# A nanobody against Cmr5

The starting design was a nanobody that sat against a helical face of Cmr5, a type III-B CRISPR-associated protein from Marinobacterium. Every structure and binding outcome here came from computation, with nothing measured.

Target sequence: MSPRKSVETASRQQTIAQQRAGFALKKVLAVTPDKETANRFKAYANSLPAMIQTNGIGQALAFAKMKGNGRGPEASAWLALYKAVSEWLTTGERGIWPAQQDVMEAIVAGDQYQYQRAHAEAQALLSWIKQFARAEIAGDSHE

Starting nanobody: DVQLQASGGGSVQAGGSLRLSCVASQNISSLFYGGWYRQVPGSQRERVALIFYSLKFYAGSVEGRFTISRDNAKNSIYLQMNNLKPEDSAVYYCRAYGGRSYWGQGTQVTVSS

Predicted complex (target, then binder):
């Protein structure tokens, strides 16, 4: 047991932040083997936060899911991005909808409070995805 | 500006071990993630291992044999390489990332049969 209540609270908050960032890194690394998919994933990760801000999380994720239908690197990249956000919001002890299999069904059935939390968590996750995609996808110049 | 110094490379027979060290010239925050990459002439630089907080990620070809670690007090990132194979021969580069990439100079690892 940690020696102080405030230390435990700070550790839990850092653990949540570490979990979000670690999850984002795992998802970015999973797309890197396919260069065409990875490059498109990076571009779409840049676009999705603004789409969420402008159109709301429901419309933005529905668009990503629709674009993820089909074949080819564009569809694969959209699907990977959609599933990353969906899994983060519906899986794990601290998921907003831990009993749901897919985020679109949860969003349709959710209340305004869950919607606002989903928006904030999606933006926080995508912020890490963008940063790690910039770091790990499409090369820096080599010496 | 942050400068990284990589060391610990050398020649070793297959099955041997080496430990690579990467020391940063300045404090790197706990939000910087670090890693080791390697490159053989004529090939693309490949990711070997990453460390972010307590999370460690490895290339499949090195998992179980290599261990990445970090000492924040010394601003250092390490790669312990065990059971080395000839295909592990490469120039190894360390990297720190925190909004931009900082790369160390390479250190040569050569594994003979």
């Amino acid at each position: 047991m940690s020696p102080r209540k405030s230390v435990e609270t700070a550790s839990r908050q850092q653990t949540i932040a570490q979990q979000r960032a670690g999850f984002a890194l795992k998802k970015v690394l999973a797309v890197t083997p396919d260069k065409e998919t990875a490059n498109r994933f990076k571009a779409y990760a840049n676009s999705l936060p603004a789409m969420i801000q402008t159109n709301g999380i429901g419309q933005a994720l529905a668009f990503a899911k629709m674009k993820g239908n089909g074949r080819g690197p564009e569809a694969s990249a959209w699907l990977a991005l959609y599933k990353a956000v969906s899994e983060w919001l519906t899986t794990g002890e601290r998921g907003i909808w831990p009993a749901q299999q897919d985020v679109m069904e949860a969003i349709v059935a959710g209340d305004q409070y869950q919607y606002q939390r989903a928006h904030a968590e999606a933006q926080a996750l995508l912020s890490w995805i963008k940063q790690f995609a910039r770091a790990e996808i499409a090369g820096d110049s080599h010496e | 500006d942050v400068q990284l110094q990589a060391s610990g490379g050398g020649s070793v027979q297959a099955g041997g071990s080496l430990r690579l060290s990467c020391v940063a010239s300045q404090n790197i925050s706990s939000l910087f993630y670090g890693g080791w990459y390697r490159q053989v002439p004529g090939s693309q630089r490949e990711r070997v291992a990453l460390i972010f907080y307590s999370l460690k990620f490895y290339a499949g070809s090195v998992e179980g044999r290599f261990t990445i670690s970090r000492d924040n007090a010394k601003n250092s990132i390490y790669l312990q390489m065990n059971n080395l194979k000839p295909e592990d021969s490469a120039v190894y580069y360390c990297r720190a990332y925190g909004g931009r990439s900082y790369w160390g100079q390479g250190t040569q690892v050569t594994v003979s049969s």

Numbering is sequential along each chain, with no antibody scheme. In CDR2, Leu50, Phe52, Leu55 and Phe57 covered a largely nonpolar target patch including Ala21, Gly22, Leu25, Leu29, Trp128 and Phe132. Nearby, the binder's Tyr33 and Tyr37 hydrogen-bonded to target Glu136, while its Arg47 and Arg95 formed salt bridges with that glutamate. Each step made replacements in the best design so far, called the template.

1. Leu50Phe/Leu55Phe/Gly99Glu ranked far worse than the starting design, which remained the template. Binder Leu50 had rested on target Leu29, and Leu55 on target Gly22. The variant could not be placed reliably, so its contacts were unknown. The larger, more rigid rings may have crowded the helix, although the added charge could also have contributed.

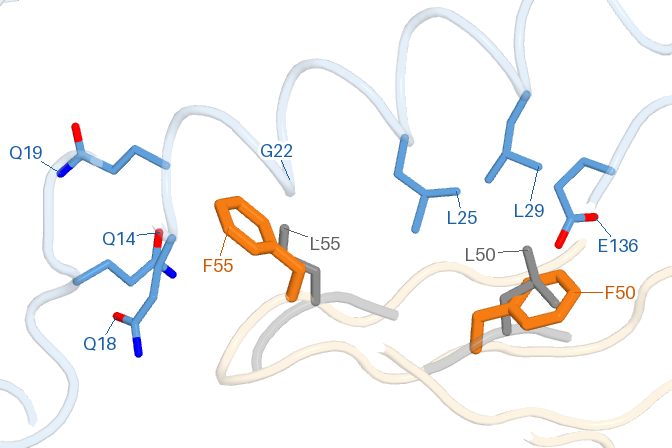
Leu55Phe and Leu50Phe near target Gly22, Leu25 and Leu29, with old side chains gray, new ones orange and target residues blue. Only one of the repeated predictions is pictured each time, with dashes for its possible hydrogen bonds; the text counts only contacts that most of the models share.

2. Tyr53Ser/Tyr97Gln/Ser101Tyr was predicted to bind more weakly and was dropped. In a shifted pose, Ser53 gained a hydrogen bond to target Gln18. Gln97 lost the tyrosine's packing against target Ala135, while Tyr101 settled on that alanine and gave up the serine's hydrogen bond to target Asp140. The new contacts apparently did not repay the losses.

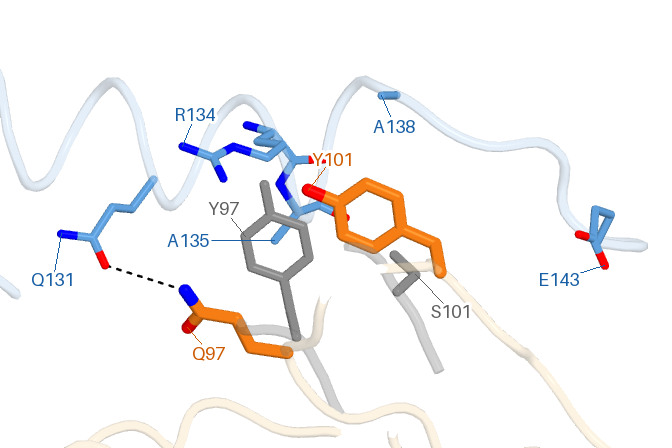
Ser101Tyr and Tyr97Gln near target Gln131 and Ala135, with the old binder laid onto the new pose.

3. Leu50Asp/Phe57Ile/Arg95Gly was predicted to be severely damaging, and the template stood. No dependable pose emerged. Leu50 and Phe57 had together covered target Leu25, Lys26 and Leu29, and Arg95 had paired with target Glu136 and Asp140. Putting a carboxylate on a nonpolar patch while removing a partner for the target's acids plausibly harmed both parts of the interface.

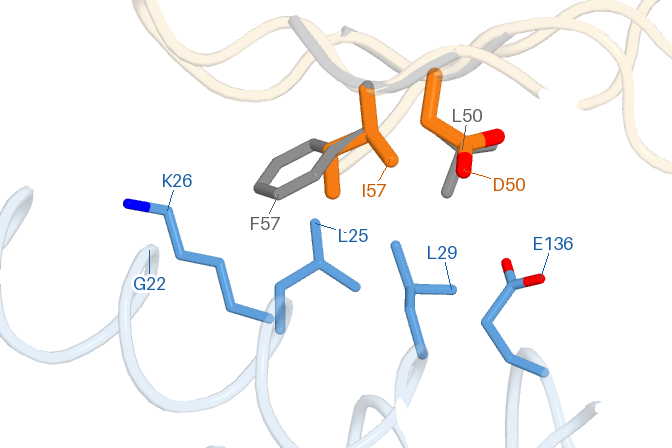
Phe57Ile and Leu50Asp near target Leu25, Lys26 and Leu29, with the variant laid onto the template's pose.

4. Phe32Leu/Tyr53Arg/Ser54Asp ranked better and became the template. Binder Phe32 had made no consistent contact, whereas Leu32 nestled against target Trp128, Gln131 and Phe132. Arg53 lay against target Gln18, which the tyrosine had only grazed, and Asp54 brushed target Gln14. The smaller, branched leucine may have fitted the aromatic surface more easily, but no replacement could be credited alone.

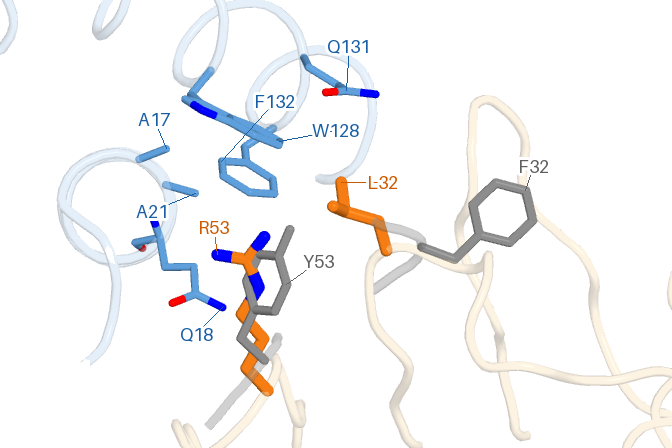
Phe32Leu and Tyr53Arg near target Gln18, Trp128, Gln131 and Phe132.

5. With Phe52Tyr/Arg53Glu/Ser101Asn, predicted affinity decreased, so the step 4 template was kept. Phe52 had contacted target Ala21, Leu25 and Phe132, but Tyr52 retained only Ala21. Glu53 let go of target Gln18, and binder Arg47 lost a hydrogen bond to the backbone of target Glu136. A hydroxyl is costly to bury without a partner, which may have counted against the tyrosine.

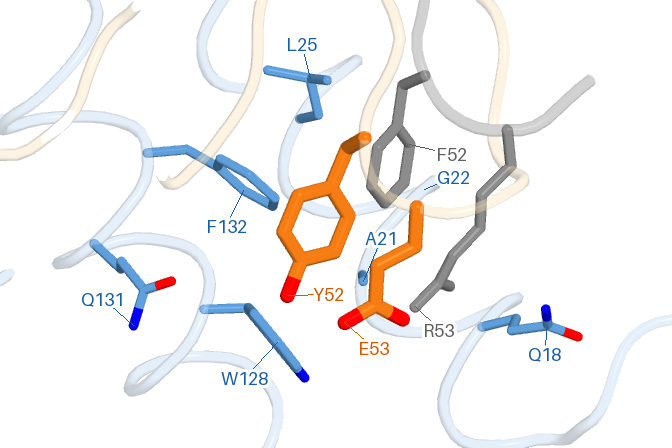
Phe52Tyr and Arg53Glu near target Gln18, Ala21, Leu25 and Phe132.

6. The predicted effect of Tyr33Thr/Arg53Asn/Leu55Gly was strongly negative, and the set was discarded. Tyr33 had lain across target Phe132, Ala135 and Glu136, while Arg53 and Leu55 had met target Gln18 and Gly22. Shortening all these side chains at once may have removed too much packing, but with no trustworthy pose the cause stayed unresolved.

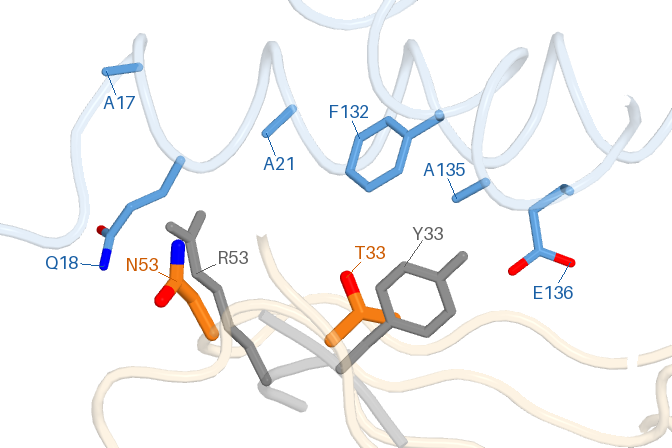
Tyr33Thr and Arg53Asn near target Gln18, Phe132, Ala135 and Glu136.

7. Asp54Glu/Leu55Thr/Gly99Asn ranked worse and was not carried forward. Thr55 traded the leucine's packing against target Gly22 for a hydrogen bond to target Gln14, although binder Phe57 now reached that glycine. Glu54 still only skimmed the target, and Asn99 made no lasting contact. Glycine leaves a shallow hollow on a helix, and leucine may have filled it better.

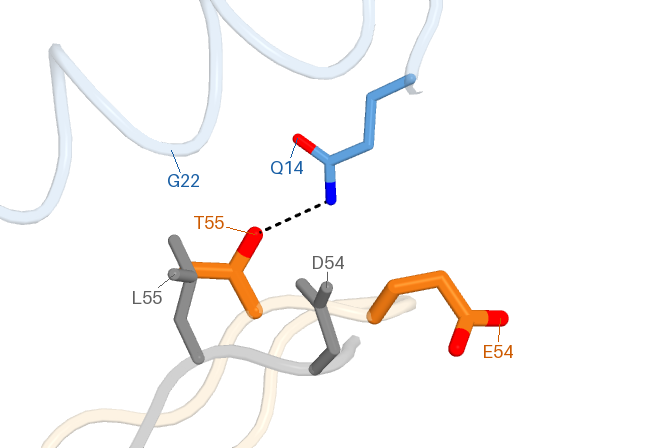
Leu55Thr and Asp54Glu near target Gln14 and Gly22.

8. Leu32Phe/Leu50Tyr/Tyr97Phe was predicted to bind far more weakly, leaving the template unchanged. The variant had no well-defined placement. It surrendered the binder leucines that had met target Trp128, Gln131, Phe132 and Leu29, along with the hydroxyl of the ring beside target Ala135. As in step 1, aromatic rings may have fitted poorly where leucines had sat.

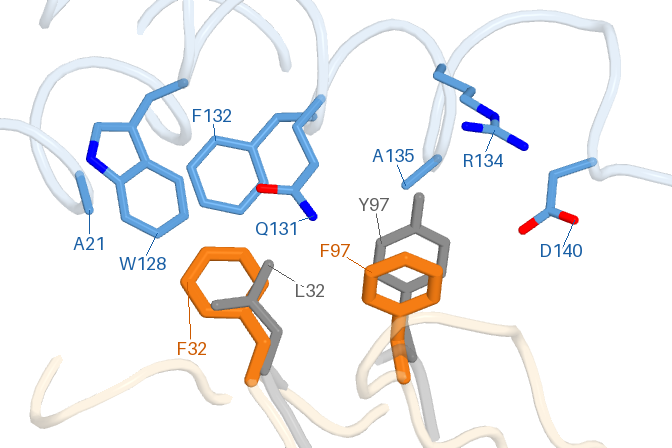
Leu32Phe and Tyr97Phe near target Trp128, Phe132 and Ala135, with the variant laid onto the template's pose.

9. Leu31Phe/Tyr33Thr/Lys56Ala was predicted to be advantageous and became the new template. Thr33 preserved packing against target Phe132 and a hydrogen bond to target Glu136, while positions 31 and 56 made no consistent contact before or after. The pose shifted: Leu50 reached target Glu136, Tyr37 lost its bond to that glutamate, and Leu32 left target Trp128. These contacts did not clearly explain the gain. Tyr33Thr had also appeared in step 6, so a poor result for a set need not condemn each member.

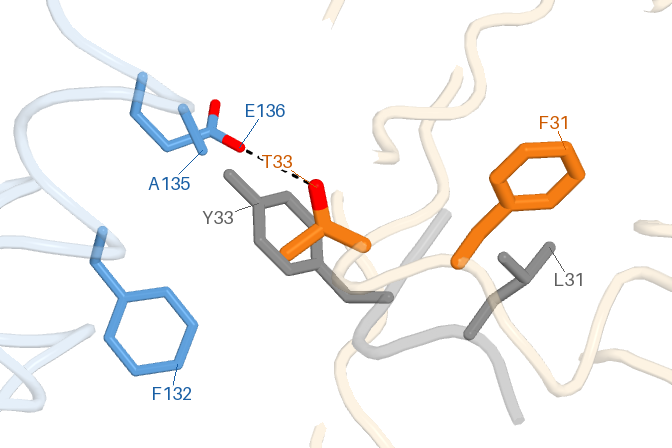
Tyr33Thr and Leu31Phe, with target Phe132, Ala135 and Glu136.

10. Phe52Ile/Phe57Glu/Arg95Gln ranked far worse than the step 9 template and was set aside. The phenylalanines had spanned target Ala21, Leu25, Lys26, Leu29, Trp128 and Phe132, and Arg95 had held target Glu136 and the Ala135 backbone. No convincing pose remained, plausibly because broad nonpolar cover and a complementary charge disappeared together.

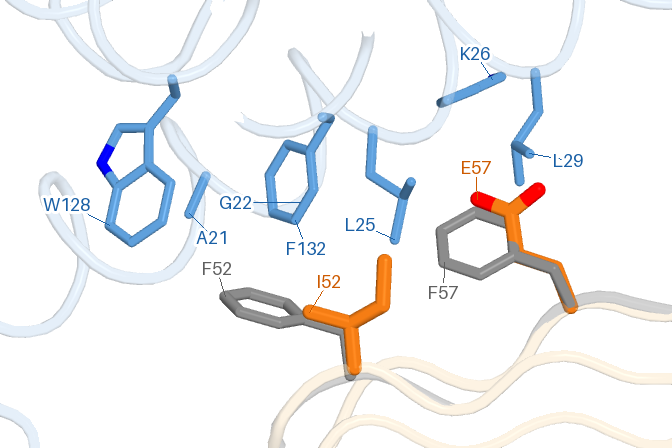
Phe52Ile and Phe57Glu near target Leu25, Leu29, Trp128 and Phe132, with the variant laid onto the template's pose.

11. For Phe52Tyr/Tyr97Asp/Ser101Asn, predicted affinity decreased sharply, and the template was retained. Tyr52 lost contact with target Leu25, as in step 5, while Asp97 still sat against target Ala135. Such modest changes did not account for the size of the drop. Burying a hydroxyl and bringing a negative charge near target Glu136 were possible costs.

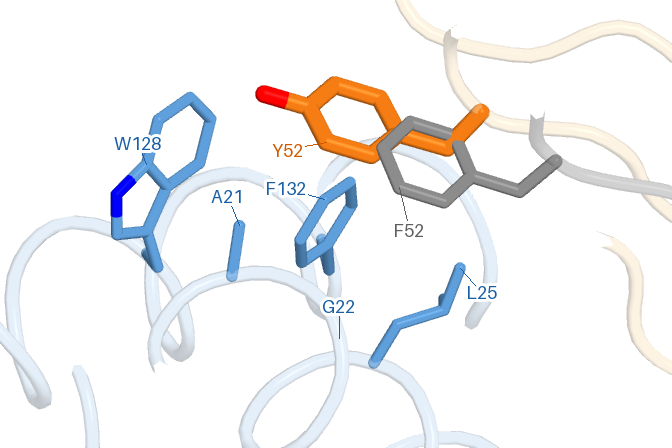
Phe52Tyr near target Ala21, Leu25, Trp128 and Phe132.

12. Thr33Arg/Leu50Pro/Arg95Asn was predicted to be highly damaging and went no further. Thr33, Leu50 and Arg95 had all engaged target Glu136, through a hydrogen bond, packing and a salt bridge respectively. The variant's position was too uncertain to interpret. Disturbing the glutamate's surroundings was a likely cost, and proline may also have strained the binder's strand.

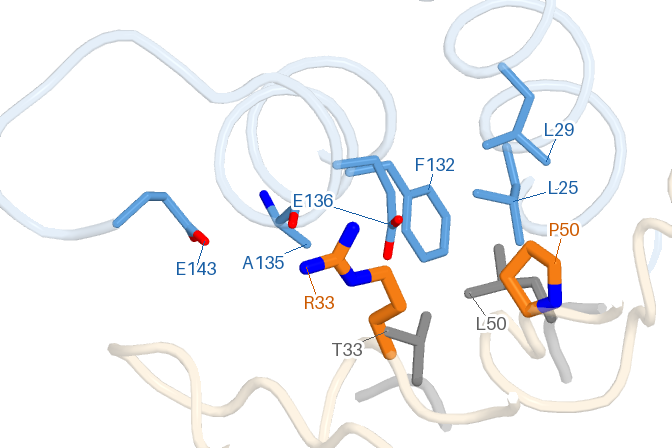
Leu50Pro and Thr33Arg near target Leu29, Phe132 and Glu136, with the variant laid onto the template's pose.

13. Leu32Ser/Leu50Ala/Leu55Gln ranked far worse, so the template held. The binder shifted, and Ser32 lost the leucine's contact with target Phe132. Ala50 merely grazed target Leu29, where Leu50 had pressed against target Leu25, Leu29 and Glu136. Gln55 gained a hydrogen bond to the backbone of target Gln18, but this seemed a poor exchange for the lost nonpolar surface.

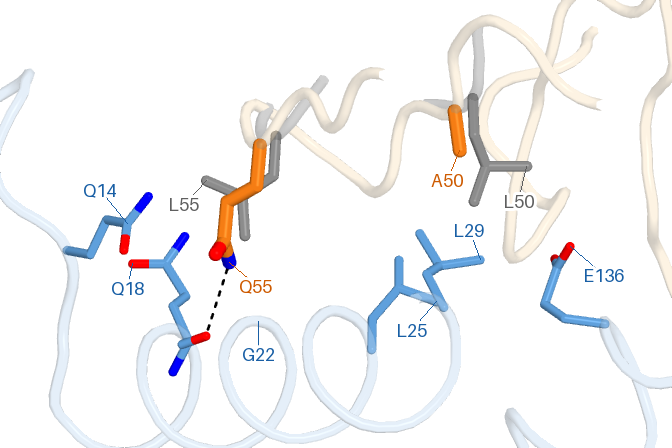
Leu55Gln and Leu50Ala near target Gln18, Gly22, Leu25 and Leu29.

14. Thr33Ile/Leu50Pro/Phe57Arg had a negative predicted effect and was not adopted. Ile33 met target Leu25 and Phe132, but its side chain could not hydrogen-bond, and Pro50 made only glancing contacts. Arg57 stayed against target Leu25 and Leu29 and bonded to the backbone of target Gly22. As the pose moved, Tyr37 regained its bond to target Glu136 and Arg47 added packing, while Phe52 left target Leu25. The gains may have partly offset the losses.

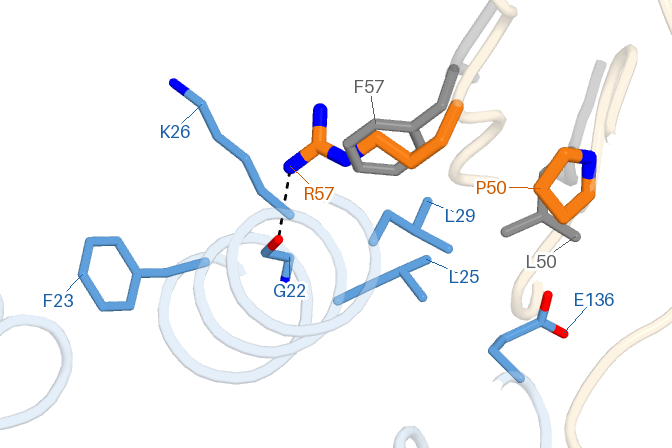
Phe57Arg and Leu50Pro near target Gly22, Leu25, Leu29 and Glu136.

15. Thr33Ile/Tyr97Ala/Gly99Glu was predicted to bind more weakly, and the template stayed. Ile33 lay against target Phe132 and Glu136 without the threonine's hydrogen bond, and Ala97 scarcely reached target Ala135. In the altered pose, Leu50 also lost target Leu25 and Glu136. Both the missing hydroxyl at binder position 33 and the thinner packing could have mattered.

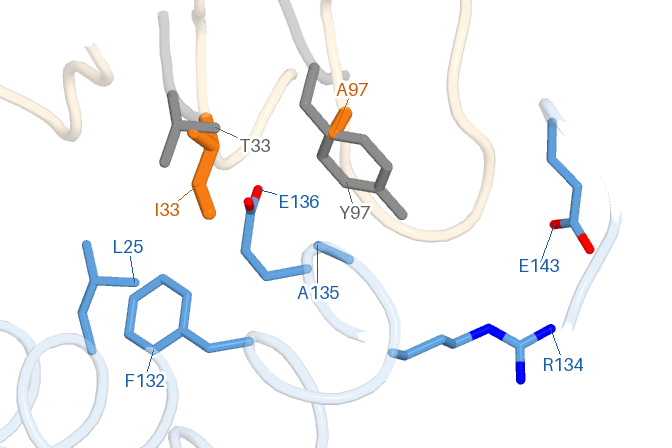
Thr33Ile and Tyr97Ala near target Phe132, Ala135 and Glu136.

The best design overall was the step 9 template, carrying Leu31Phe/Phe32Leu/Tyr33Thr/Tyr53Arg/Ser54Asp/Lys56Ala. It ranked far better than the start, and its interface was predicted with moderate confidence.

Final nanobody: DVQLQASGGGSVQAGGSLRLSCVASQNISSFLTGGWYRQVPGSQRERVALIFRDLAFYAGSVEGRFTISRDNAKNSIYLQMNNLKPEDSAVYYCRAYGGRSYWGQGTQVTVSS

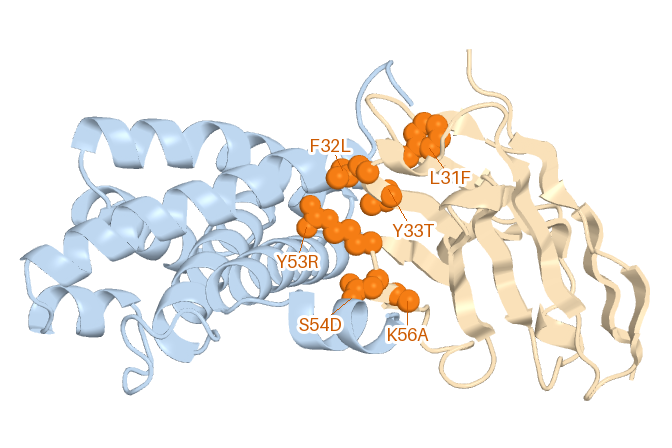
The final complex, with the target pale blue, the binder pale orange and side chains that differ from the start as orange spheres.

Against this target, the predictions favored a closely fitted nonpolar core: binder Leu32 on target Phe132, Leu50 and Phe57 over target Leu25 and Leu29, and Phe52 among target Ala21, Leu25, Trp128 and Phe132. Beside it, they favored partners for target Glu136, namely a hydroxyl at binder position 33 and a positive charge at 95. Tyr97 covered target Ala135, and framework Arg47 hydrogen-bonded to target Thr32.

Because replacements always came in groups, each preference remained an inference. The predictions argued against enlarging or shrinking binder Leu50 or Leu55, putting polar or charged groups at 52 or 57, removing Arg95, and giving up the tyrosine at 97. They favored keeping the nonpolar core intact over trading it for hydrogen bonds at the rim.